Scientist: Let's go through the designs against flagellar biosynthesis regulator FlaF from Thiobacillus sp. The sequence used may be only one domain of the protein.
Target sequence: MSAQNSTGQARHRVHPYEGMISEVAQLDNIAIRLLKVQQQWNDPNRVSQLADVLAASREVWHGIQTALAENALAVPLEVQHNLLILSVYADGKISACEAEPSTEGVGSLAALTRTLAGSLKEWRVAA
The binder is a 63-residue minibinder.
Starting sequence: MSIIEKFKEERKKKKEEFLEDKEYASEEQKKVWKKLYDLAEEILKDMTEEEQEELFKAYLELA

This is the structural model for those sequences.
């Protein structure tokens, strides 16, 4: 859900909020969906739901990697360095979950995703 | 010194620079950065040397 955009709230803080708004919302959505799949592991639809959320997760994390490579994120370089490390790990974890789905692997990916989304939300508020 | 040791030293240097530089971030932003730094450190412990070497090359390309 992107119905609420922070652009109208801050006249001179456009870059930090706008540069990360889409990523934070997508990470939040992905984390919720991953946790739901983990909580409903025996659901008959688990295989398709997991495949859908892993594909969406890869798109979000790939977008972050692309933005890092293009220097398109409006955050300090030290934050970009840590995002790079997290993004490489997320890519590997996604691949592992695709190859051998497990509640442990899905839970780890969800925790990573939720922590990043929460940290970026805190970053925007603290700016 | 090995590539991995250079990577660890560079991360330590950037940590010190970020925490001491008030122009880059507020105290609240430093708390958020530290949470991300600590998570990244845990992740690095789980990476192989080959993975860390490839990561360091990409790390150096960030401006």
């Amino acid at each position: 859900m992107s119905a609420q955009n922070s652009t109208g709230q801050a006249r001179h803080r456009v870059h930090p909020y706008e540069g990360m708004i889409s990523e934070v919302a997508q990470l939040d959505n992905i984390a919720i969906r991953l946790l739901k799949v983990q909580q409903q592991w025996n659901d008959p639809n688990r295989v398709s739901q997991l495949a859908d959320v892993l594909a969406a997760s890869r798109e979000v994390w790939h977008g972050i990697q692309t933005a890092l490579a293009e220097n398109a994120l409006a955050v300090p370089l030290e934050v970009q360095h840590n995002l790079l490390i997290l993004s490489v790990y997320a890519d590997g974890k996604i691949s592992a979950c695709e190859a051998e789905p497990s509640t442990e692997g899905v839970g780890s990916l969800a925790a990573l995703t939720r922590t990043l989304a929460g940290s970026l939300k805190e970053w925007r508020v603290a700016a | 010194m090995s590539i991995i040791e250079k990577f660890k030293e560079e991360r330590k240097k950037k940590k010190e620079e970020f925490l001491e530089d008030k122009e880059y971030a507020s105290e609240e932003q430093k708390k958020v950065w530290k949470k991300l730094y600590d998570l990244a450190e845990e992740i690095l412990k789980d990476m192989t040397e080959e993975e860390q070497e490839e990561l360091f090359k990409a790390y150096l390309e960030l401006a």
How does this starting design sit on the target?

Colleague: All of this is computational: the structures and the binding outcomes are predictions, not measurements. In the model, the binder is three helices, and helix 2 does most of the work. Its Leu39, Ala40, Ile43 and Leu44 lie along a greasy stretch of the target around Ile85, Leu86 and Tyr89. Further up helix 2, Gln29 and Val32 rest against the target's Trp123, Lys35 forms a salt bridge with its Glu122, and Trp33 covers its Glu78 and Val79. Helix 1 adds Arg11, hydrogen-bonded to the target's Asn82, and Phe18, against Pro76 and Glu78. Helix 3 brings Leu55 onto Leu84, Ile85 and Val88, and Tyr59 onto His81.

Scientist: Start near the end of helix 2, with I43A and D46E made together. Do they weaken or strengthen the binder's grip on the target?

Colleague: They strengthen it, by a plain margin in the predictions. Ile43 packs on the target's Ile85, Leu86 and Tyr89, while Ala43 keeps only Tyr89. Asp46 has just a marginal contact with Tyr89, whereas Glu46 packs on it and hydrogen-bonds to it. Glutamate's longer side chain probably helps it reach, but the two mutations come together, so neither can take the credit alone. Both are carried forward, and this variant becomes the parent sequence.

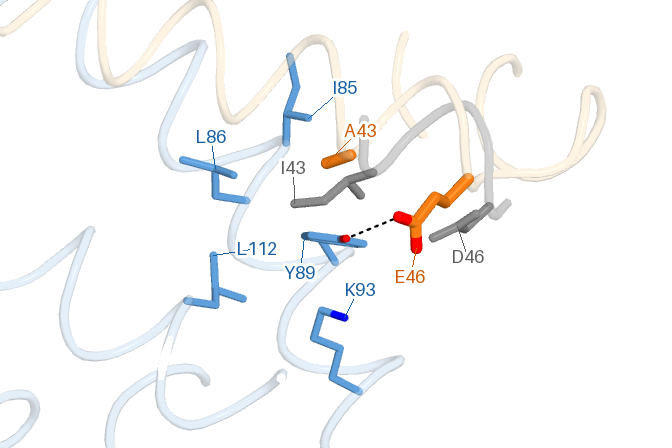
Close-up of I43A and D46E, with the old side chains in gray, the new ones in orange, and target residues Ile85, Leu86, Tyr89, Lys93 and Leu112 in blue. Only one of the repeated predictions is pictured each time, with dashes for its possible hydrogen bonds; the text counts only contacts that most of the models share.

Scientist: On helix 3, true or false: relative to the parent sequence, Y59N would favor binding to the target.

Colleague: False; binding is predicted to be about unaffected. Tyr59 packs on the target's His81 and Ile85 and hydrogen-bonds to His81. Asn59 gives up Ile85 but still packs on His81, and its backbone now makes a hydrogen bond there. Keeping the His81 contact may be why the smaller polar residue is tolerated. The parent sequence stays as it is.

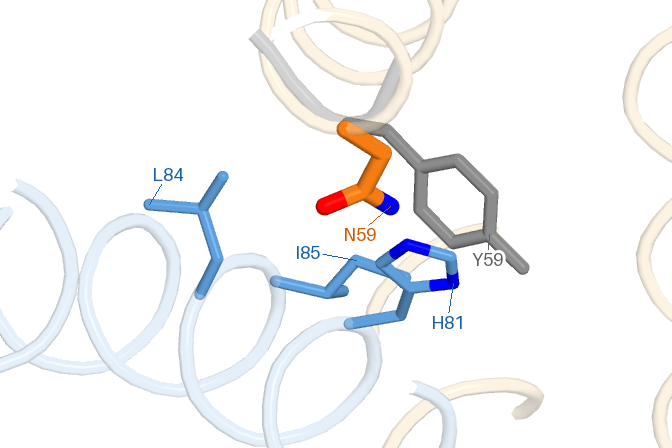
Close-up of Y59N, with target residues His81, Leu84 and Ile85.

Scientist: Back to position 46, which is now glutamate. Is the E46I variant going to bind the target worse?

Colleague: Yes, far worse, according to the predictions. Glu46 both packs on the target's Tyr89 and hydrogen-bonds to it. Ile46 still packs there, but the hydrogen bond is gone. The likely reason is that isoleucine's side chain is purely hydrophobic and has nothing to offer in its place. The parent sequence keeps Glu46.

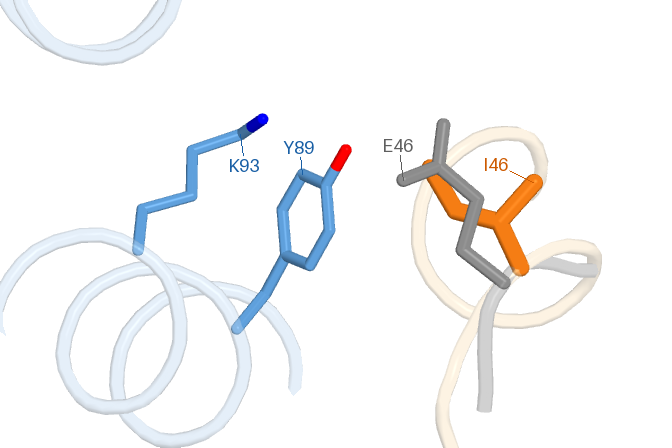
Close-up of E46I, with target residues Tyr89 and Lys93.

Scientist: Two residues earlier on the same helix, is binding lost with L44R?

Colleague: Binding is expected to decline sharply, yes. Leu44 packs on the target's Ile85, and Arg44 finds no steady contact with the target at all. A long, charged side chain is a poor partner for a greasy isoleucine, which probably accounts for much of the drop. The mutation is not kept.

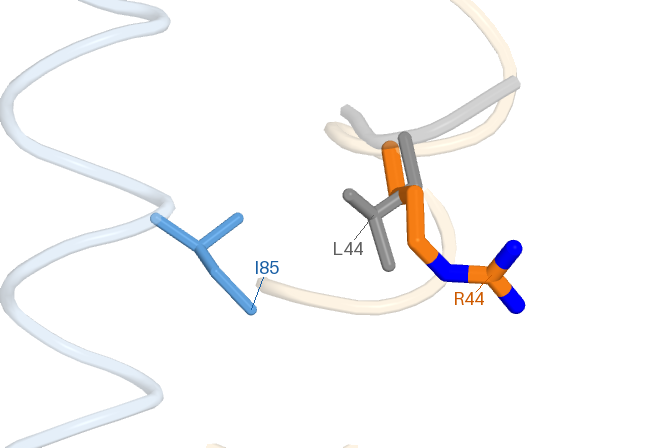
Close-up of L44R, with target residue Ile85.

Scientist: Now the loop between helices 1 and 2. Is binding impaired by E23K?

Colleague: Yes, it is predicted to be badly impaired, even though Glu23 never touches the target. It forms a salt bridge with the binder's own Arg11, the residue that reaches the target's Asn82. Lys23 carries the same charge as Arg11, so that internal pairing is lost and mild repulsion may replace it. Contacts elsewhere shift too: Phe18 leaves the target's Trp123 and Tyr59 leaves His81. The parent sequence is unchanged.

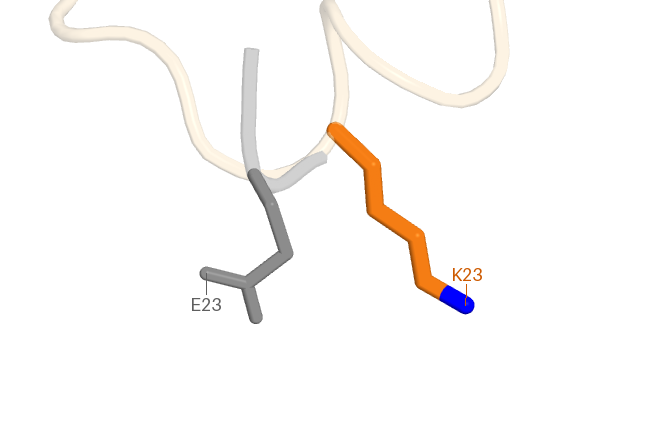
Close-up of E23K, with the old binder laid onto the new pose and no target residue close enough to be drawn.

Scientist: Next, F18L on helix 1 combined with Y59N on helix 3. Could you tell me whether the pair weakens or strengthens the grip?

Colleague: Neither; the predicted grip is essentially unchanged. Phe18 packs on the target's Glu78 and Trp123, but Leu18 has no steady contact. Asn59 still packs on His81, this time without a hydrogen bond. The lost contacts would suggest a penalty, and they don't explain why none appears. Since Y59N alone also came out level, Phe18 may contribute little here. Neither mutation is carried forward.

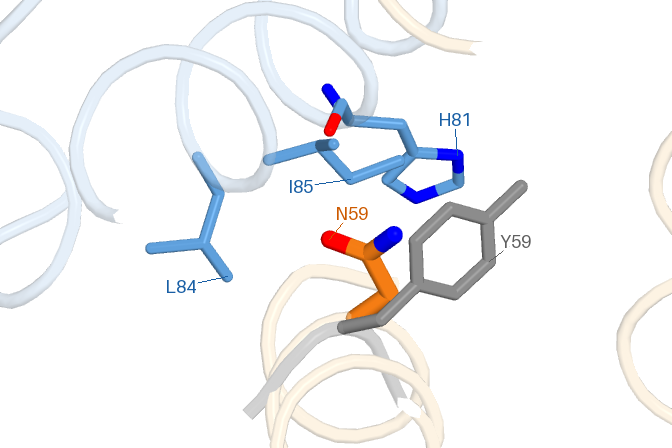
Close-up of Y59N from the variant that also carries F18L, with target residues His81, Leu84 and Ile85.

Scientist: True or false: A25G, in the loop before helix 2, together with L62F, near the binder's C-terminus, would favor binding relative to the parent sequence.

Colleague: False; the pair is predicted to disfavor binding, by a plain margin. Residue 25 has no steady target contact as either alanine or glycine. Leu62 packs on the target's Leu68, Gln80, His81 and Leu84, and Phe62 keeps all four and adds Leu77. So the contacts at these positions don't explain the loss. Glycine is more flexible than alanine and might loosen the loop, but nothing here separates the two mutations. The parent sequence stands.

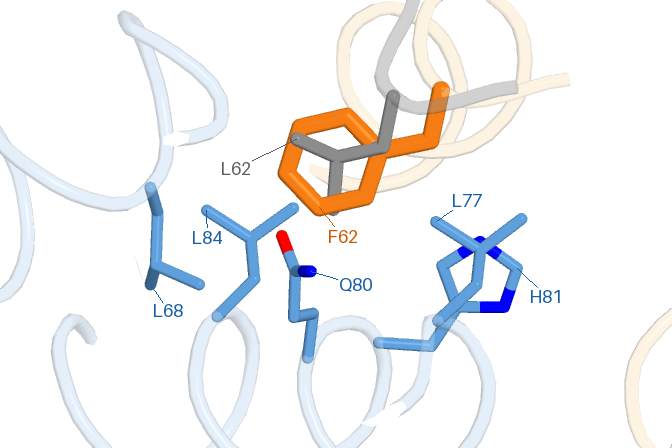
Close-up of L62F, with target residues Leu68, Leu77, Gln80, His81 and Leu84.

Scientist: And Q29V on helix 2 with L55M on helix 3: is that variant going to bind worse?

Colleague: Yes, far worse by prediction. Yet Val29 packs on the same target residues as Gln29 did, namely Trp123, Ala126 and Ala127. Met55 keeps Leu55's contacts with Leu84 and Ile85 and adds Val88. The losses lie elsewhere: Ala40 leaves Leu86, Tyr59 leaves Ile85 and Leu62 leaves His81. That doesn't clearly account for so large a drop, or show which mutation is responsible. Both are left out.

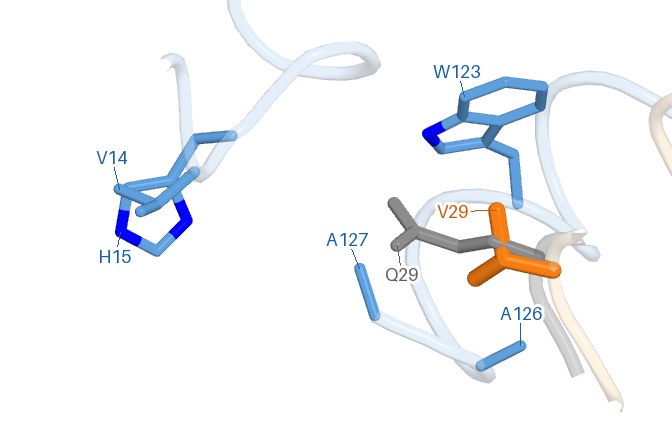
Close-up of Q29V, with target residues Val14, His15, Trp123, Ala126 and Ala127.

Scientist: Near the start of helix 2, is binding lost with E28D?

Colleague: Binding is expected to decline, plainly though not drastically. Glu28 only grazes the target's Ala126, and the shorter Asp28 actually packs on it. The charge is the same, and the local contact looks slightly better, so the contacts leave this result unexplained. Glu28 stays in the parent sequence.

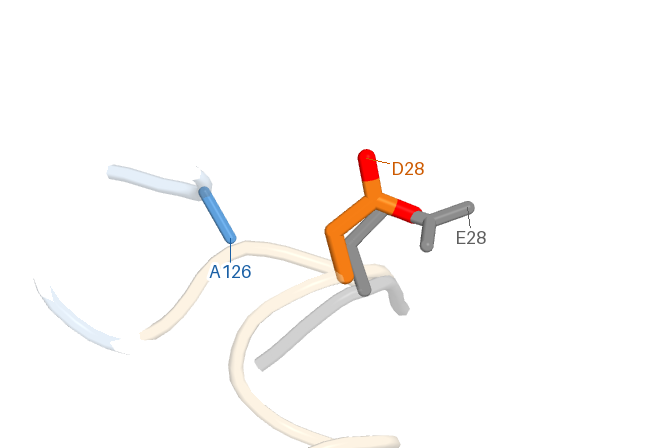
Close-up of E28D, with target residue Ala126.

Scientist: In the middle of that helix, is binding impaired by L39S?

Colleague: Impaired, yes, by a plain margin in the predictions. Leu39 packs on three target leucines, Leu86, Leu112 and Leu116. Ser39 keeps only Leu86. A small, polar side chain probably fills this greasy spot poorly. The parent sequence keeps leucine.

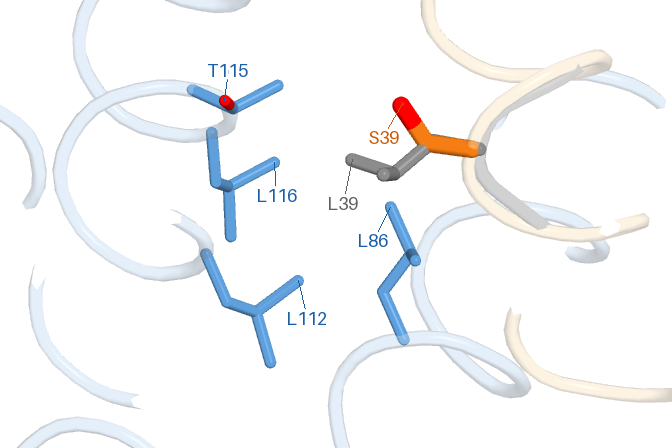
Close-up of L39S, with target residues Leu86, Leu112, Thr115 and Leu116.

Scientist: Same position, different residue: does L39P weaken or strengthen the grip?

Colleague: It weakens it, again plainly, in the model. Pro39 makes only glancing contact with the target's Leu86 and Thr115, so most of leucine's packing is gone. Proline also tends to disrupt a helix, which may add to the harm in the middle of helix 2. Leu39 remains.

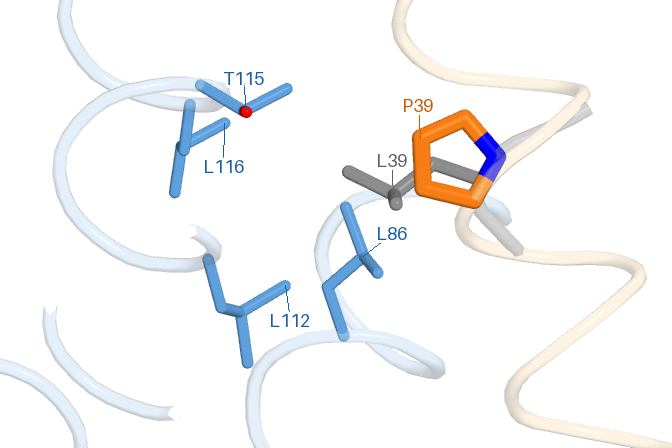
Close-up of L39P, with target residues Leu86, Leu112, Thr115 and Leu116.

Scientist: True or false: K35Q on helix 2 with Y59K on helix 3 would favor binding relative to the parent sequence.

Colleague: False; together they are predicted to disfavor it strongly. Lys35 forms a salt bridge with the target's Glu122, while Gln35 merely brushes Ser119. Lys59 still packs on His81 but loses the tyrosine's hydrogen bond and its contact with Ile85. Glutamine has no charge to pair with Glu122, a plausible part of the loss, though the two mutations can't be told apart. The parent sequence is unchanged.

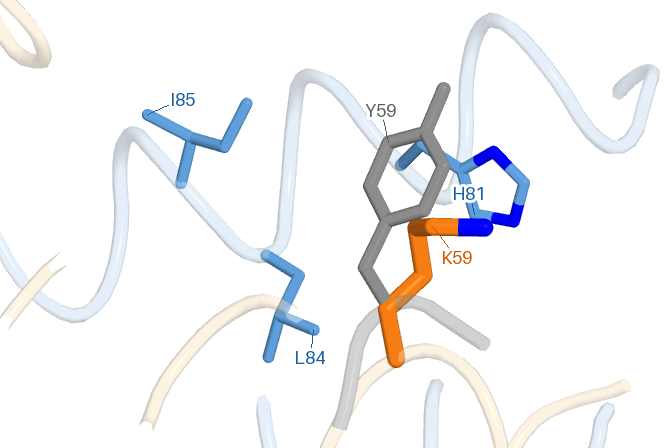
Close-up of Y59K, with target residues His81, Leu84 and Ile85.

Scientist: Two residues along helix 2, is the Y37F variant going to bind the target worse?

Colleague: Yes, plainly worse, by prediction. The mutation removes only a hydroxyl group. Both Tyr37 and Phe37 make no more than marginal contact with the target's Asn82, and the one listed loss is distant, Tyr59 leaving Ile85. The contacts don't explain the result. Tyr37 is retained.

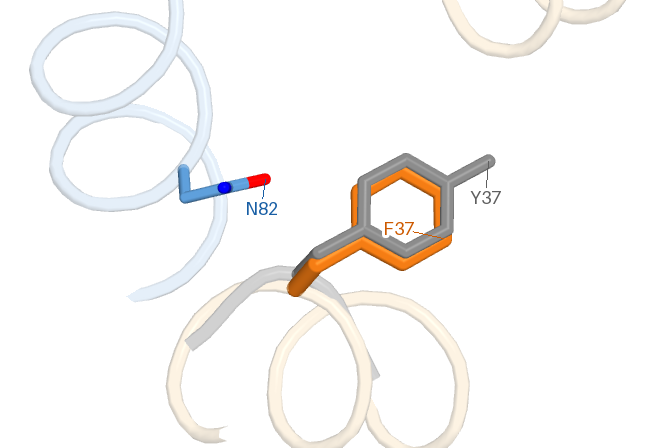
Close-up of Y37F, with target residue Asn82.

Scientist: In the loop just before helix 2, is binding lost with S26A?

Colleague: A sharp decline is predicted, yes. Ser26 has only a fleeting contact with the target's Ala126, and Ala26 has no steady one. That is a small change for such a large effect, so the contacts can't explain its size. What alanine certainly lacks is serine's hydroxyl, which may matter here. The parent sequence keeps Ser26.

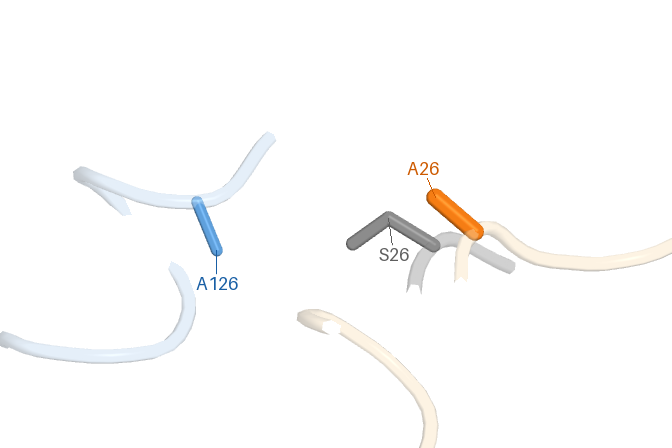
Close-up of S26A, with target residue Ala126.

Scientist: On helix 1, is binding impaired by R11H?

Colleague: Yes, badly, according to the predictions. That isn't obvious at the interface, because His11 keeps both of Arg11's target contacts, the hydrogen bond to Asn82 and the packing on Ile85. But Arg11 also pairs with the binder's own Glu23, and histidine, often uncharged, is likely a weaker partner for it. The mutation is dropped.

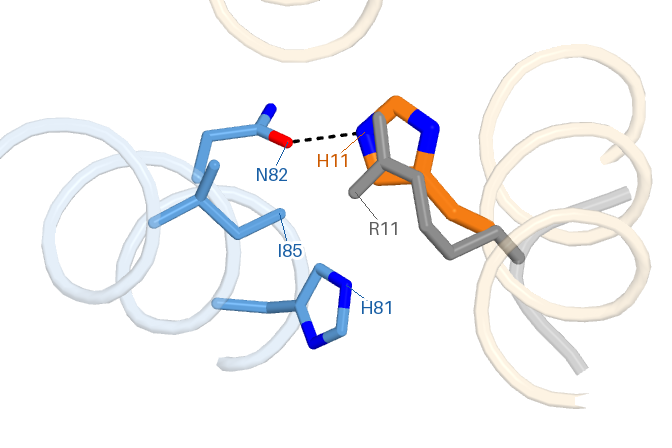
Close-up of R11H, with target residues His81, Asn82 and Ile85.

Scientist: Back at the C-terminal end, does L62M weaken or strengthen the grip?

Colleague: Neither; the two are predicted to bind about equally. Leu62 packs on the target's Leu68, Gln80, His81 and Leu84. Met62 trades Leu68 for Leu77 and keeps the rest. Both side chains are hydrophobic and similar in size, which probably explains the tie. The parent sequence stays with leucine.

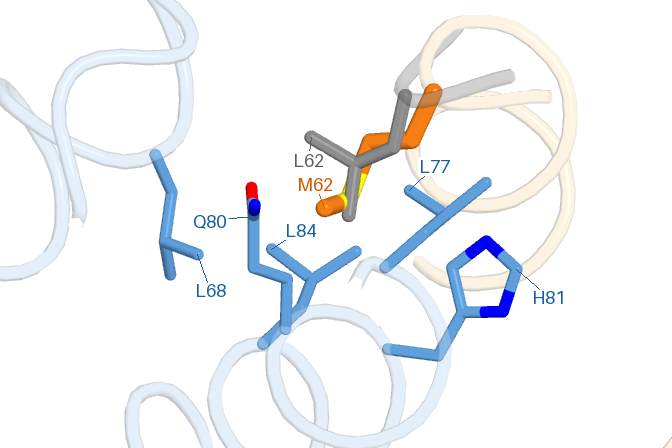
Close-up of L62M, with target residues Leu68, Leu77, Gln80, His81 and Leu84.

Scientist: True or false: W33A, on helix 2, would favor binding relative to the parent sequence.

Colleague: True, and by a large predicted margin. Trp33 packs on the target's Glu78, while Ala33 only grazes Val79, Asn82 and Trp123. Elsewhere, Phe18 gains Pro76 and Leu55 gains Val88, but Ala58 loses Leu84 and Tyr59 loses Ile85. That tally doesn't explain so large a gain. One possibility is that the bulky tryptophan fits poorly here and a small residue relieves the crowding. W33A is carried forward, so the parent sequence now has Ala33, Ala43 and Glu46.

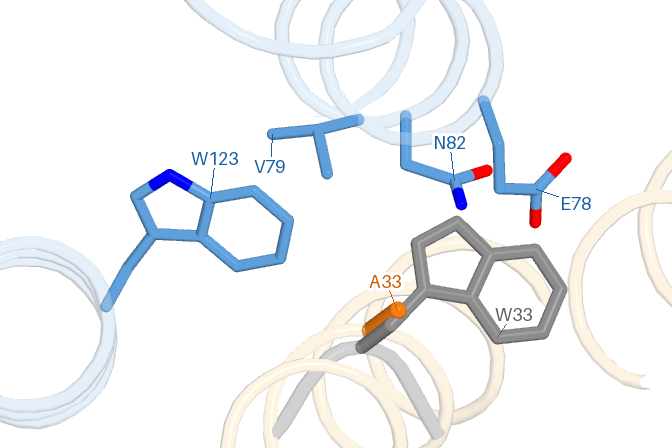
Close-up of W33A, with target residues Glu78, Val79, Asn82 and Trp123.

Scientist: On that new parent sequence, is the variant with E17D on helix 1 and S26T in the loop going to bind worse?

Colleague: No, about equally, by prediction. Residue 17 has no steady target contact as either glutamate or aspartate. Thr26's side chain gains a hydrogen bond to the backbone of the target's Ala126, where Ser26 only grazes that residue. The extra bond brings no visible benefit. Threonine does keep the hydroxyl that alanine lacked, which may be why it is tolerated. Neither mutation is adopted.

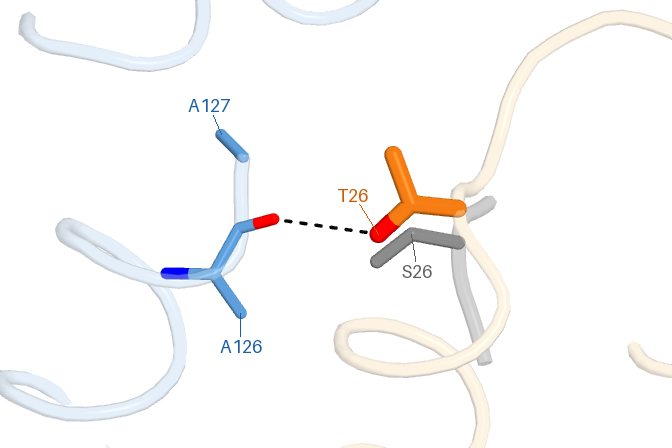
Close-up of S26T, with target residues Ala126 and Ala127.

Scientist: So which design comes out on top overall?

Colleague: The one carrying I43A, D46E and W33A, predicted to bind far better than the starting design.
Final sequence: MSIIEKFKEERKKKKEEFLEDKEYASEEQKKVAKKLYDLAEEALKEMTEEEQEELFKAYLELA

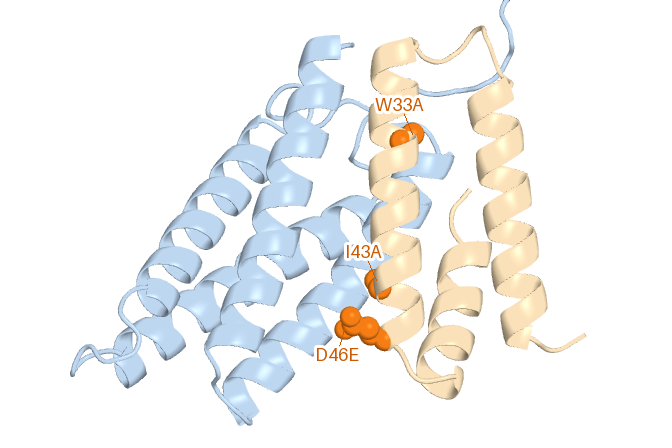
The whole final complex, with the target in pale blue, the binder in pale orange, and the side chains that differ from the start as orange spheres.

Scientist: What does this target want from a binder, then?

Colleague: The predictions favor a helix 2 that is greasy where it meets the target's Ile85, Leu86 and neighboring leucines. Position 39 wants leucine rather than serine or proline, and position 44 wants leucine rather than a charge. Small residues suit the same helix at position 33 and, less certainly, at 43, where alanine was only tried alongside D46E. Position 46 favors glutamate, which can hydrogen-bond to Tyr89, over isoleucine.

Charge matters at the edges. Lys35 faces the target's Glu122 and looks worth keeping, though its loss was only tested together with Y59K. Arg11 and Glu23 are best kept as a pair, since changing either is predicted to hurt badly.

Some positions are forgiving: 62 accepts leucine or methionine, and 59 accepts tyrosine or asparagine, both of which stay on His81. Position 26 seems to want a hydroxyl, from serine or threonine. Glu28 and Tyr37 are also better left alone, for reasons the contacts don't reveal. The broader caution is that adding contacts isn't enough: W33A gives up packing and is still predicted to be a large improvement.